# Shaping a minibinder against a PIN family toxin

Let's begin on the surface that the binder covered. It belonged to a putative bacterial PIN family toxin from a toxin-antitoxin system, and it was mostly helical, with hydrophobic side chains lying among charged residues and short loops.

The target sequence: MRVVLDSNVLIAAFATRGLCESLVEVCLSDHEIILSEHLLSEVQRNLTVKIRLPIGIIQDIISLLRDRGTLMVPDFVGEDACRDADDIPILGLAQAASADCIVTGDKDLLVVGRFGTIPIYSPRMFADSLRQEKASNQAAQSDSQGCRVLKNRGD

The starting minibinder, 64 residues long: QPLSESELFSRAARRFRRRLIDEYGIPEDAEYKPDGMYIAFMEFLNSDEDITLLEFFRRNGYVQ

Co-folded model of the target and the binder:
Amino acid sequence: MRVVLDSNVLIAAFATRGLCESLVEVCLSDHEIILSEHLLSEVQRNLTVKIRLPIGIIQDIISLLRDRGTLMVPDFVGEDACRDADDIPILGLAQAASADCIVTGDKDLLVVGRFGTIPIYSPRMFADSLRQEKASNQAAQSDSQGCRVLKNRGD
Amino acid sequence: QPLSESELFSRAARRFRRRLIDEYGIPEDAEYKPDGMYIAFMEFLNSDEDITLLEFFRRNGYVQ
Repeated sequence: MRVVLDSNVLIAAFATRGLCESLVEVCLSDHEIILSEHLLSEVQRNLTVKIRLPIGIIQDIISLLRDRGTLMVPDFVGEDACRDADDIPILGLAQAASADCIVTGDKDLLVVGRFGTIPIYSPRMFADSLRQEKASNQAAQSDSQGCRVLKNRGD
Repeated sequence: QPLSESELFSRAARRFRRRLIDEYGIPEDAEYKPDGMYIAFMEFLNSDEDITLLEFFRRNGYVQ
């Protein structure tokens, strides 16, 4: 899957044990993390200014994300696409990448639930989606009908 | 043997969390409550308030 994780989900994955940590671990091994220079700069700024981490830890985090992610330039998205203008670049990135989903904790984005054909998941919703896909693969069938149907435009 | 991406991730995360524990006194076992802790952390990151992470967590009942 091509996954866009917002900056706060990425930061929480390093800062806390549990859900976000597990999701980023799975994405690093089995999926494609979609990034932009803007998204990486947001991560770096929050780690520097709000968290005040030592530069060595920040550099390790940014280097890992940059080396393992796919960097893309976000598409233009109009300011009325969401309530918070700071979320516009993440939508533009997902559109430019033809992302399979956006993962965010932002309540304004989660209320919308979808950007075009791209579902917007909470970390919990994304985790549930991955567990269902893994259970289906262990049953030796390759088709995830739920995921396929949701992304199929053959409505 | 060179470190895998998972090992590099785990090392960076452990160093980050060590800093949070030492600076903010967050209990190590509290990090295993994923629905509460990561949500609170993301809310802090989205906040424009000029307060510390510790004060934010205390105000919201995540730390004593």

Every structure and binding outcome was a computer prediction based on a modelled interface, and none was measured. Each candidate was made from, and compared with, the best design so far, which I'll call the current lead.

## E31V

The predicted effect of E31V on binding was strongly positive. In binder helix 2, glutamate had rested against target R17, whereas valine formed a backbone-to-backbone hydrogen bond with it. The binder's own R17 also gained hydrogen bonds to the backbone of target A13, F14 and T16, suggesting that the whole region had settled better. This candidate became the current lead.

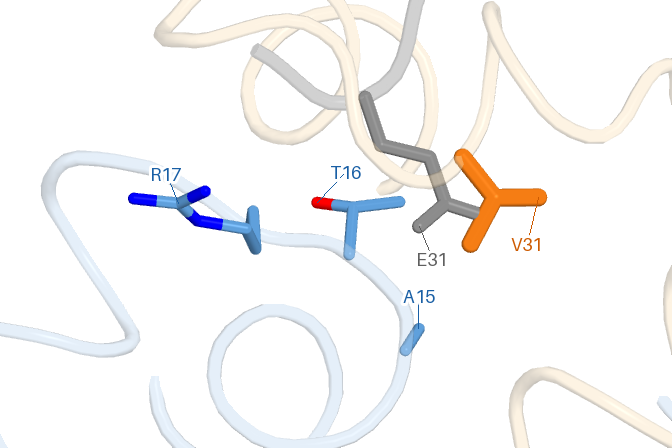
E31V beside target A15, T16 and R17, with the old side chain gray, the new one orange and target residues blue. Here and below, any dashes link polar atoms that lie close in one sampled model; the text goes by what most predictions agree on, which may be fewer bonds.

## A13D

Binding-wise, the A13D variant was predicted to be badly impaired. Binder A13, in helix 1, had touched target F14. The variant could not be placed reliably, but crowding a charge against an aromatic ring was a plausible cause.

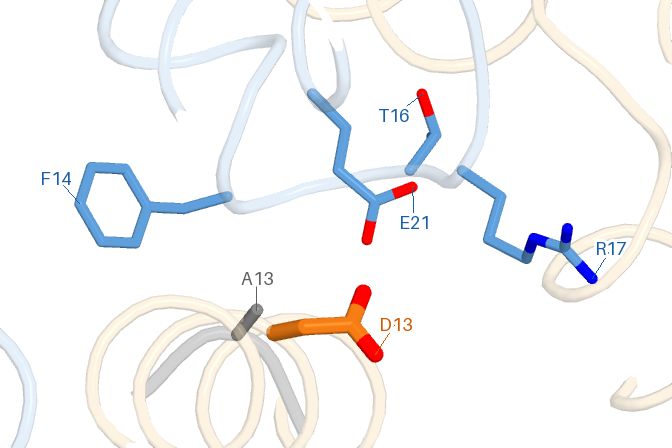
A13D laid onto the earlier pose, near target F14, T16, R17 and E21.

## F9L

Within the binder, the F9L change decreased its predicted affinity for the target. From helix 1, leucine still reached target F14, E25, L28 and L64, but lost target A13, E21 and V24. It apparently covered too little of this broad patch.

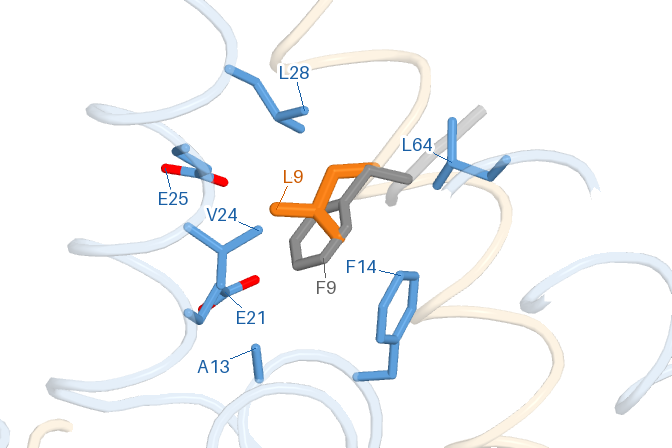
F9L among target A13, F14, E21, V24, E25, L28 and L64.

## V31A

What V31A did, basically, was reduce predicted binding. Alanine only grazed target T16 and R17, losing the backbone hydrogen bond, and binder R17 lost its bonds to target A13 and T16. Valine's branched shape probably offered something beyond the removal of a charge.

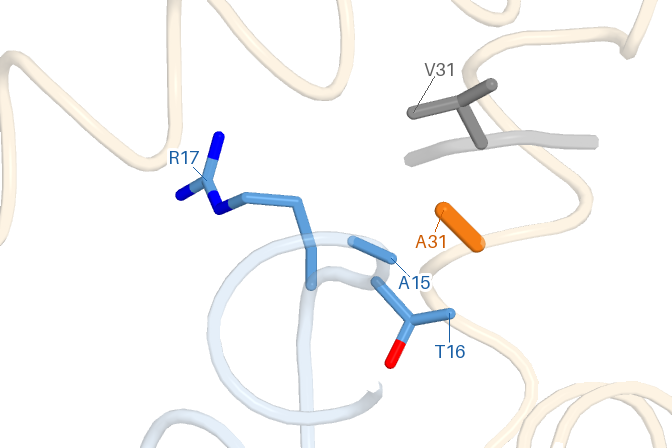
V31A beside target A15, T16 and R17.

## R17E

According to the structural model, R17E greatly decreased binding to the target. In binder helix 1, arginine had donated hydrogen bonds to the backbone of target A13, F14 and T16 and paired with target E21. Glutamate could do neither, and its new salt bridge with target R17 seemed poor compensation.

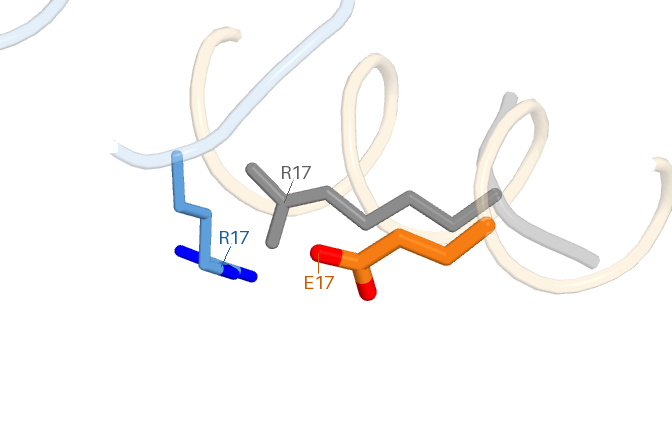
R17E beside target R17, with the old binder laid onto the new pose.

## E5D

The E5D variant was predicted to bind the target about as well. The shorter acid, early in binder helix 1, kept the salt bridge with target R68. Elsewhere, binder V31 lost its backbone bond to target R17 while binder D35 gained one, perhaps an even trade. The current lead stayed.

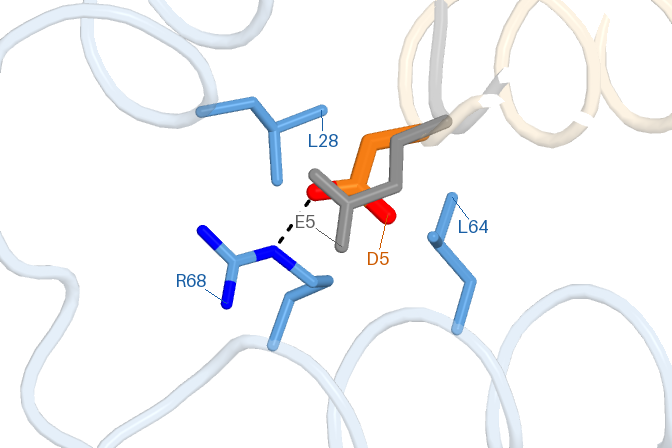
E5D near target L28, L64 and R68.

## S47E

The computed effect of S47E on binding was neutral. This binder loop position bonded to target K50 through its backbone both before and after, which probably explained why the side chain mattered little. The mutation was not kept.

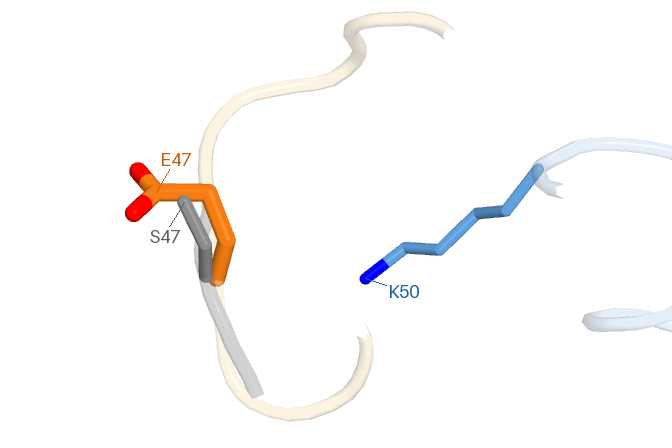
S47E beside target K50.

## E5L+L20A

Binding-wise, the E5L+L20A variant was severely impaired in the prediction, and no dependable complex emerged. In helix 1, binder E5 had paired with target R68, and binder L20 had leaned on target A15. Losing the charge, the hydrophobic bulk or both could have been responsible.

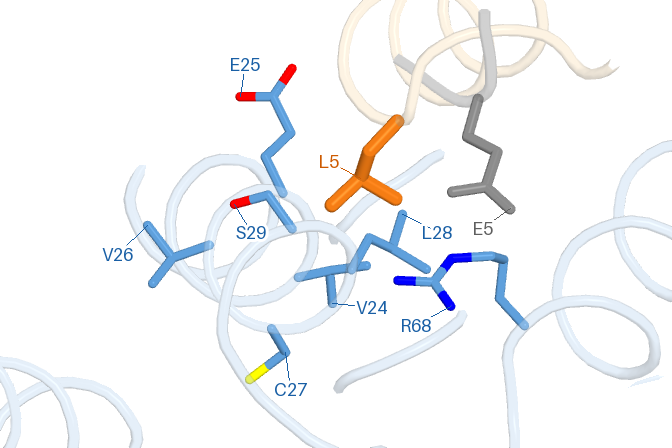
E5L laid onto the earlier pose, near target V24 through S29 and R68.

## Y24Q

Within the binder, the Y24Q change increased its predicted affinity for the target. Tyrosine, late in helix 1, had hydrogen-bonded to the backbone of target I51 and R52, and glutamine kept only the bond to I51. The contacts therefore did not explain the gain, though a slimmer, flexible donor may have fitted more easily. This became the current lead.

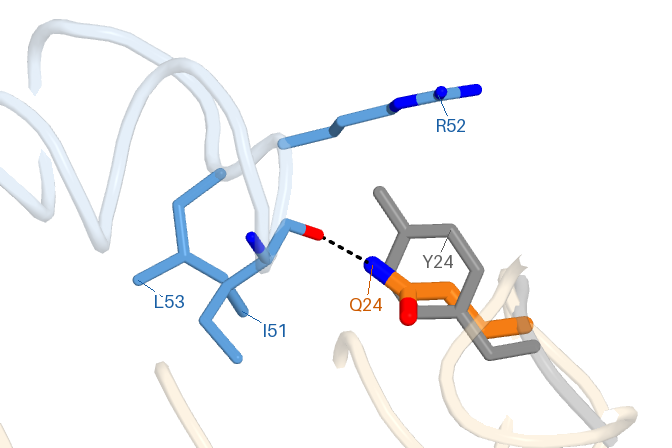
Y24Q beside target I51, R52 and L53.

## M42D

What M42D did, basically, was leave predicted binding about as it was. In binder helix 3, methionine had nestled against target N8, V9 and G105. Aspartate hydrogen-bonded to target N8 but sat near the like charge of target D6. Gains and losses may have cancelled, and methionine stayed.

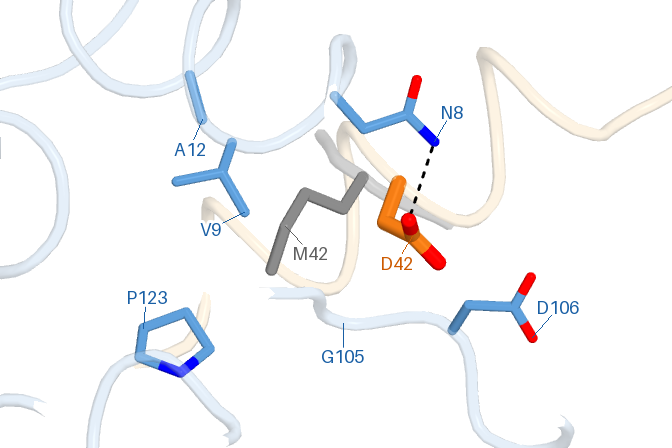
M42D among target N8, V9, A12, G105, D106 and P123.

## Q24W

According to the structural model, Q24W sharply decreased binding to the target. Glutamine's hydrogen bond to the backbone of target I51 disappeared, and tryptophan merely brushed that residue. Together with the tyrosine comparison, this suggested that bulky rings suited the site poorly.

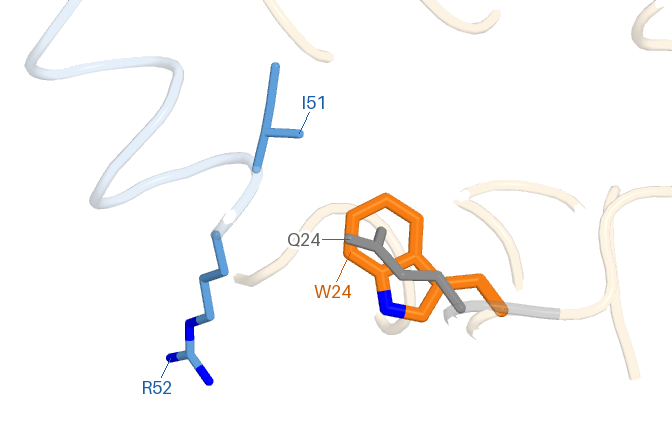
Q24W beside target I51 and R52.

## A13F+V31Y

The A13F+V31Y variant was predicted to bind the target far worse, and its placement was uncertain. Binder A13 had sat against target F14, and binder V31 had bonded to the backbone of target R17. Either larger side chain might have crowded the interface, but their effects could not be separated.

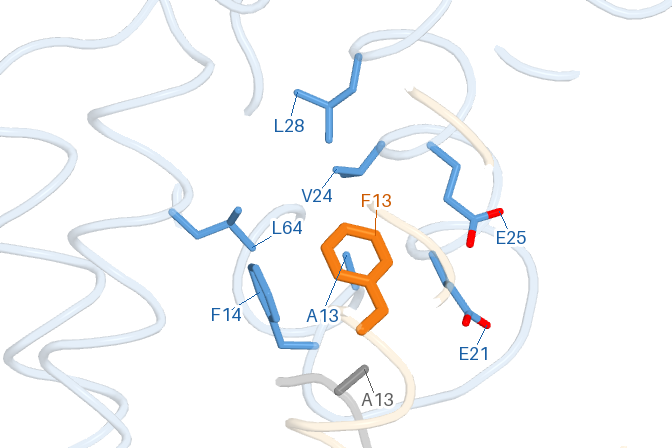
A13F with target residues including A13, F14, E21 and V24.

## F9Y

The predicted effect of F9Y on binding was neutral. Unlike leucine, tyrosine preserved all of phenylalanine's contacts, supporting the idea that the ring's coverage mattered. An added hydrogen bond to the backbone of target A13 brought no clear benefit, and phenylalanine stayed.

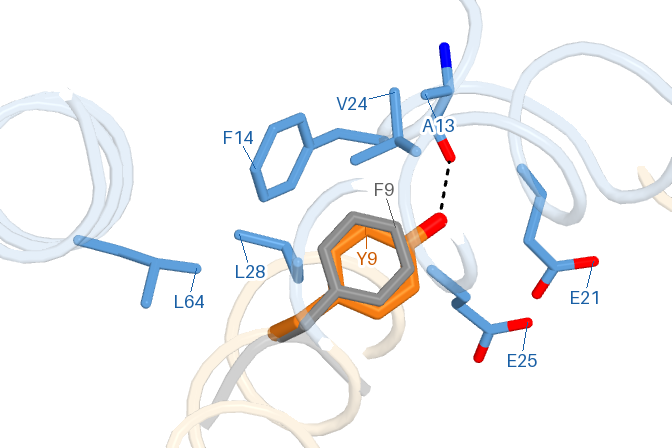
F9Y among target A13, F14, E21, V24, E25, L28 and L64.

## R17L

Binding-wise, the R17L variant was predicted to be heavily impaired. No trustworthy arrangement was found, but leucine could supply neither arginine's hydrogen bonds to the target backbone nor its salt bridge with target E21. As with glutamate, the missing polar network was the likely problem.

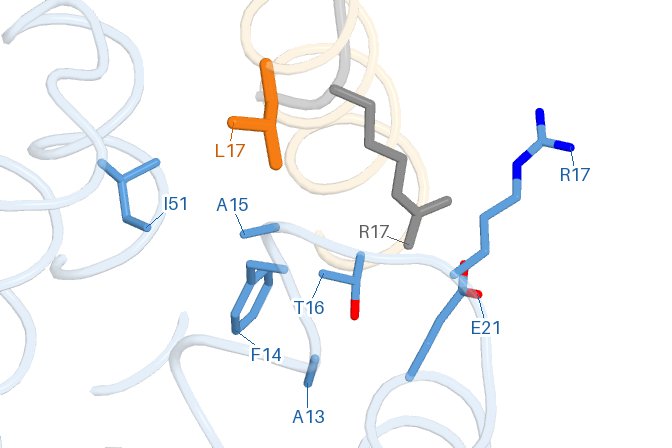
R17L with target A13 through R17, E21 and I51.

## R19F+P34N

Within the binder, the R19F+P34N change increased its computed affinity for the target. In helix 1, binder R19 had touched target P54 and I57, whereas phenylalanine lay along target R52, L53 and P54. Binder loop position 34 only skimmed the target before and after, and binder M37 gained contact with target T16. Neither mutation could be credited alone, and both entered the current lead.

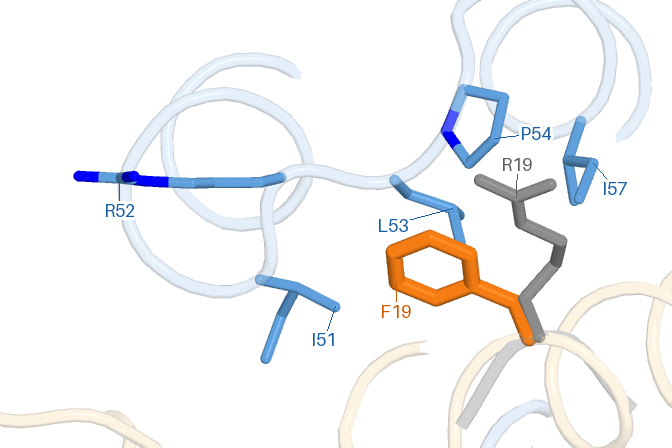
R19F beside target I51 through P54 and I57.

## E5Q

What E5Q did, basically, was leave modelled binding about where it was. Glutamine replaced the salt bridge to target R68 with a hydrogen bond and added another to the backbone of target L28. A neutral polar partner seemed sufficient, but the mutation was not carried forward.

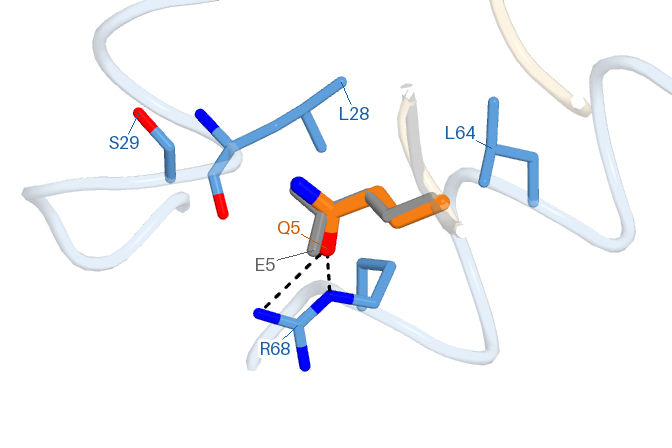
E5Q near target L28, S29, L64 and R68.

## F41V

According to the structural model, F41V increased binding to the target. In binder helix 3, phenylalanine had contacted target I11, A15 and I51. Valine met target A12 and A15, while binder M42 gained contact with target P123. Perhaps the smaller side chain let the helix sit better against those alanines. This candidate became the current lead.

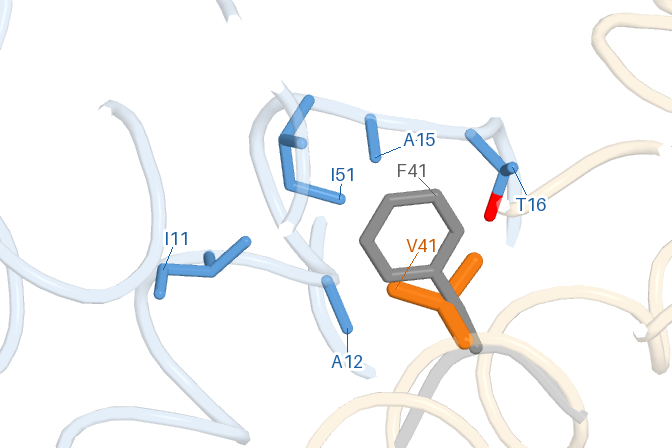
F41V among target I11, A12, A15, T16 and I51.

## F19D

The F19D variant was expected to bind the target about as well. Aspartate still touched target L53 and P54 but lost target R52, which formed a salt bridge with binder D50 instead. A ring at binder position 19 thus appeared dispensable, though the current lead kept it.

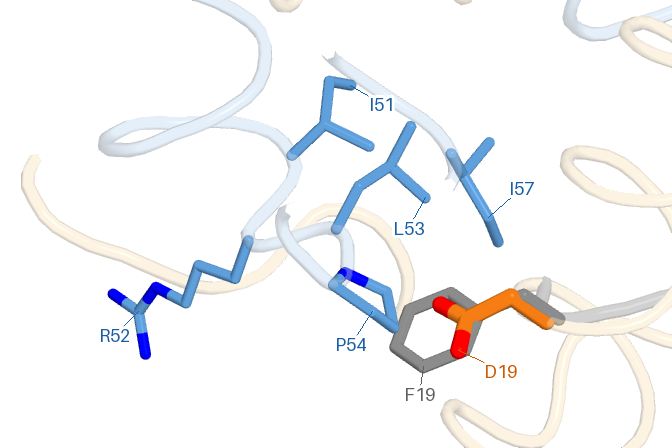
F19D beside target I51 through P54 and I57.

## E31V+Y24Q+R19F+P34N+F41V

So, where did we end up? The best design overall carried these five mutations. It was predicted to bind far better than the start, with a confidently modelled interface.

Its sequence: QPLSESELFSRAARRFRRFLIDEQGIPEDAVYKNDGMYIAVMEFLNSDEDITLLEFFRRNGYVQ

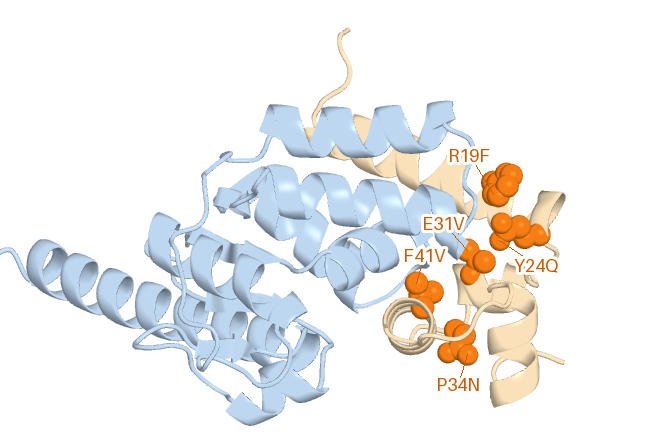
The whole final complex, with the target pale blue, the binder pale orange and side chains that differ from the start as orange spheres.

## What this target wanted from a binder

On binder helix 1, the predictions favored an aromatic ring at position 9, spanning the patch around target F14, V24 and L28, and arginine at position 17, engaging the target backbone and target E21. They also favored alanine at binder position 13 and a slim hydrogen-bond donor, glutamine, at 24. Binder F16 made broad hydrophobic contacts too, although it was never varied.

On the other binder helices, the predictions favored compact, branched valines: at 31 beside the target's T16 and R17 loop, and at 41 against target A12 and A15. Binder F19 and N34 helped as a pair, yet position 19 also accepted aspartate. Binder position 5 tolerated glutamate, aspartate or glutamine opposite target R68, and binder positions 42 and 47 tolerated acids.

Finally, the predictions argued against shrinking binder position 9 to leucine or 31 to alanine, putting an acid at 13 or 31, placing bulky rings at 24, or giving up the arginine at 17. They also disfavored E5L+L20A and A13F+V31Y, although those warnings applied only to the pairs.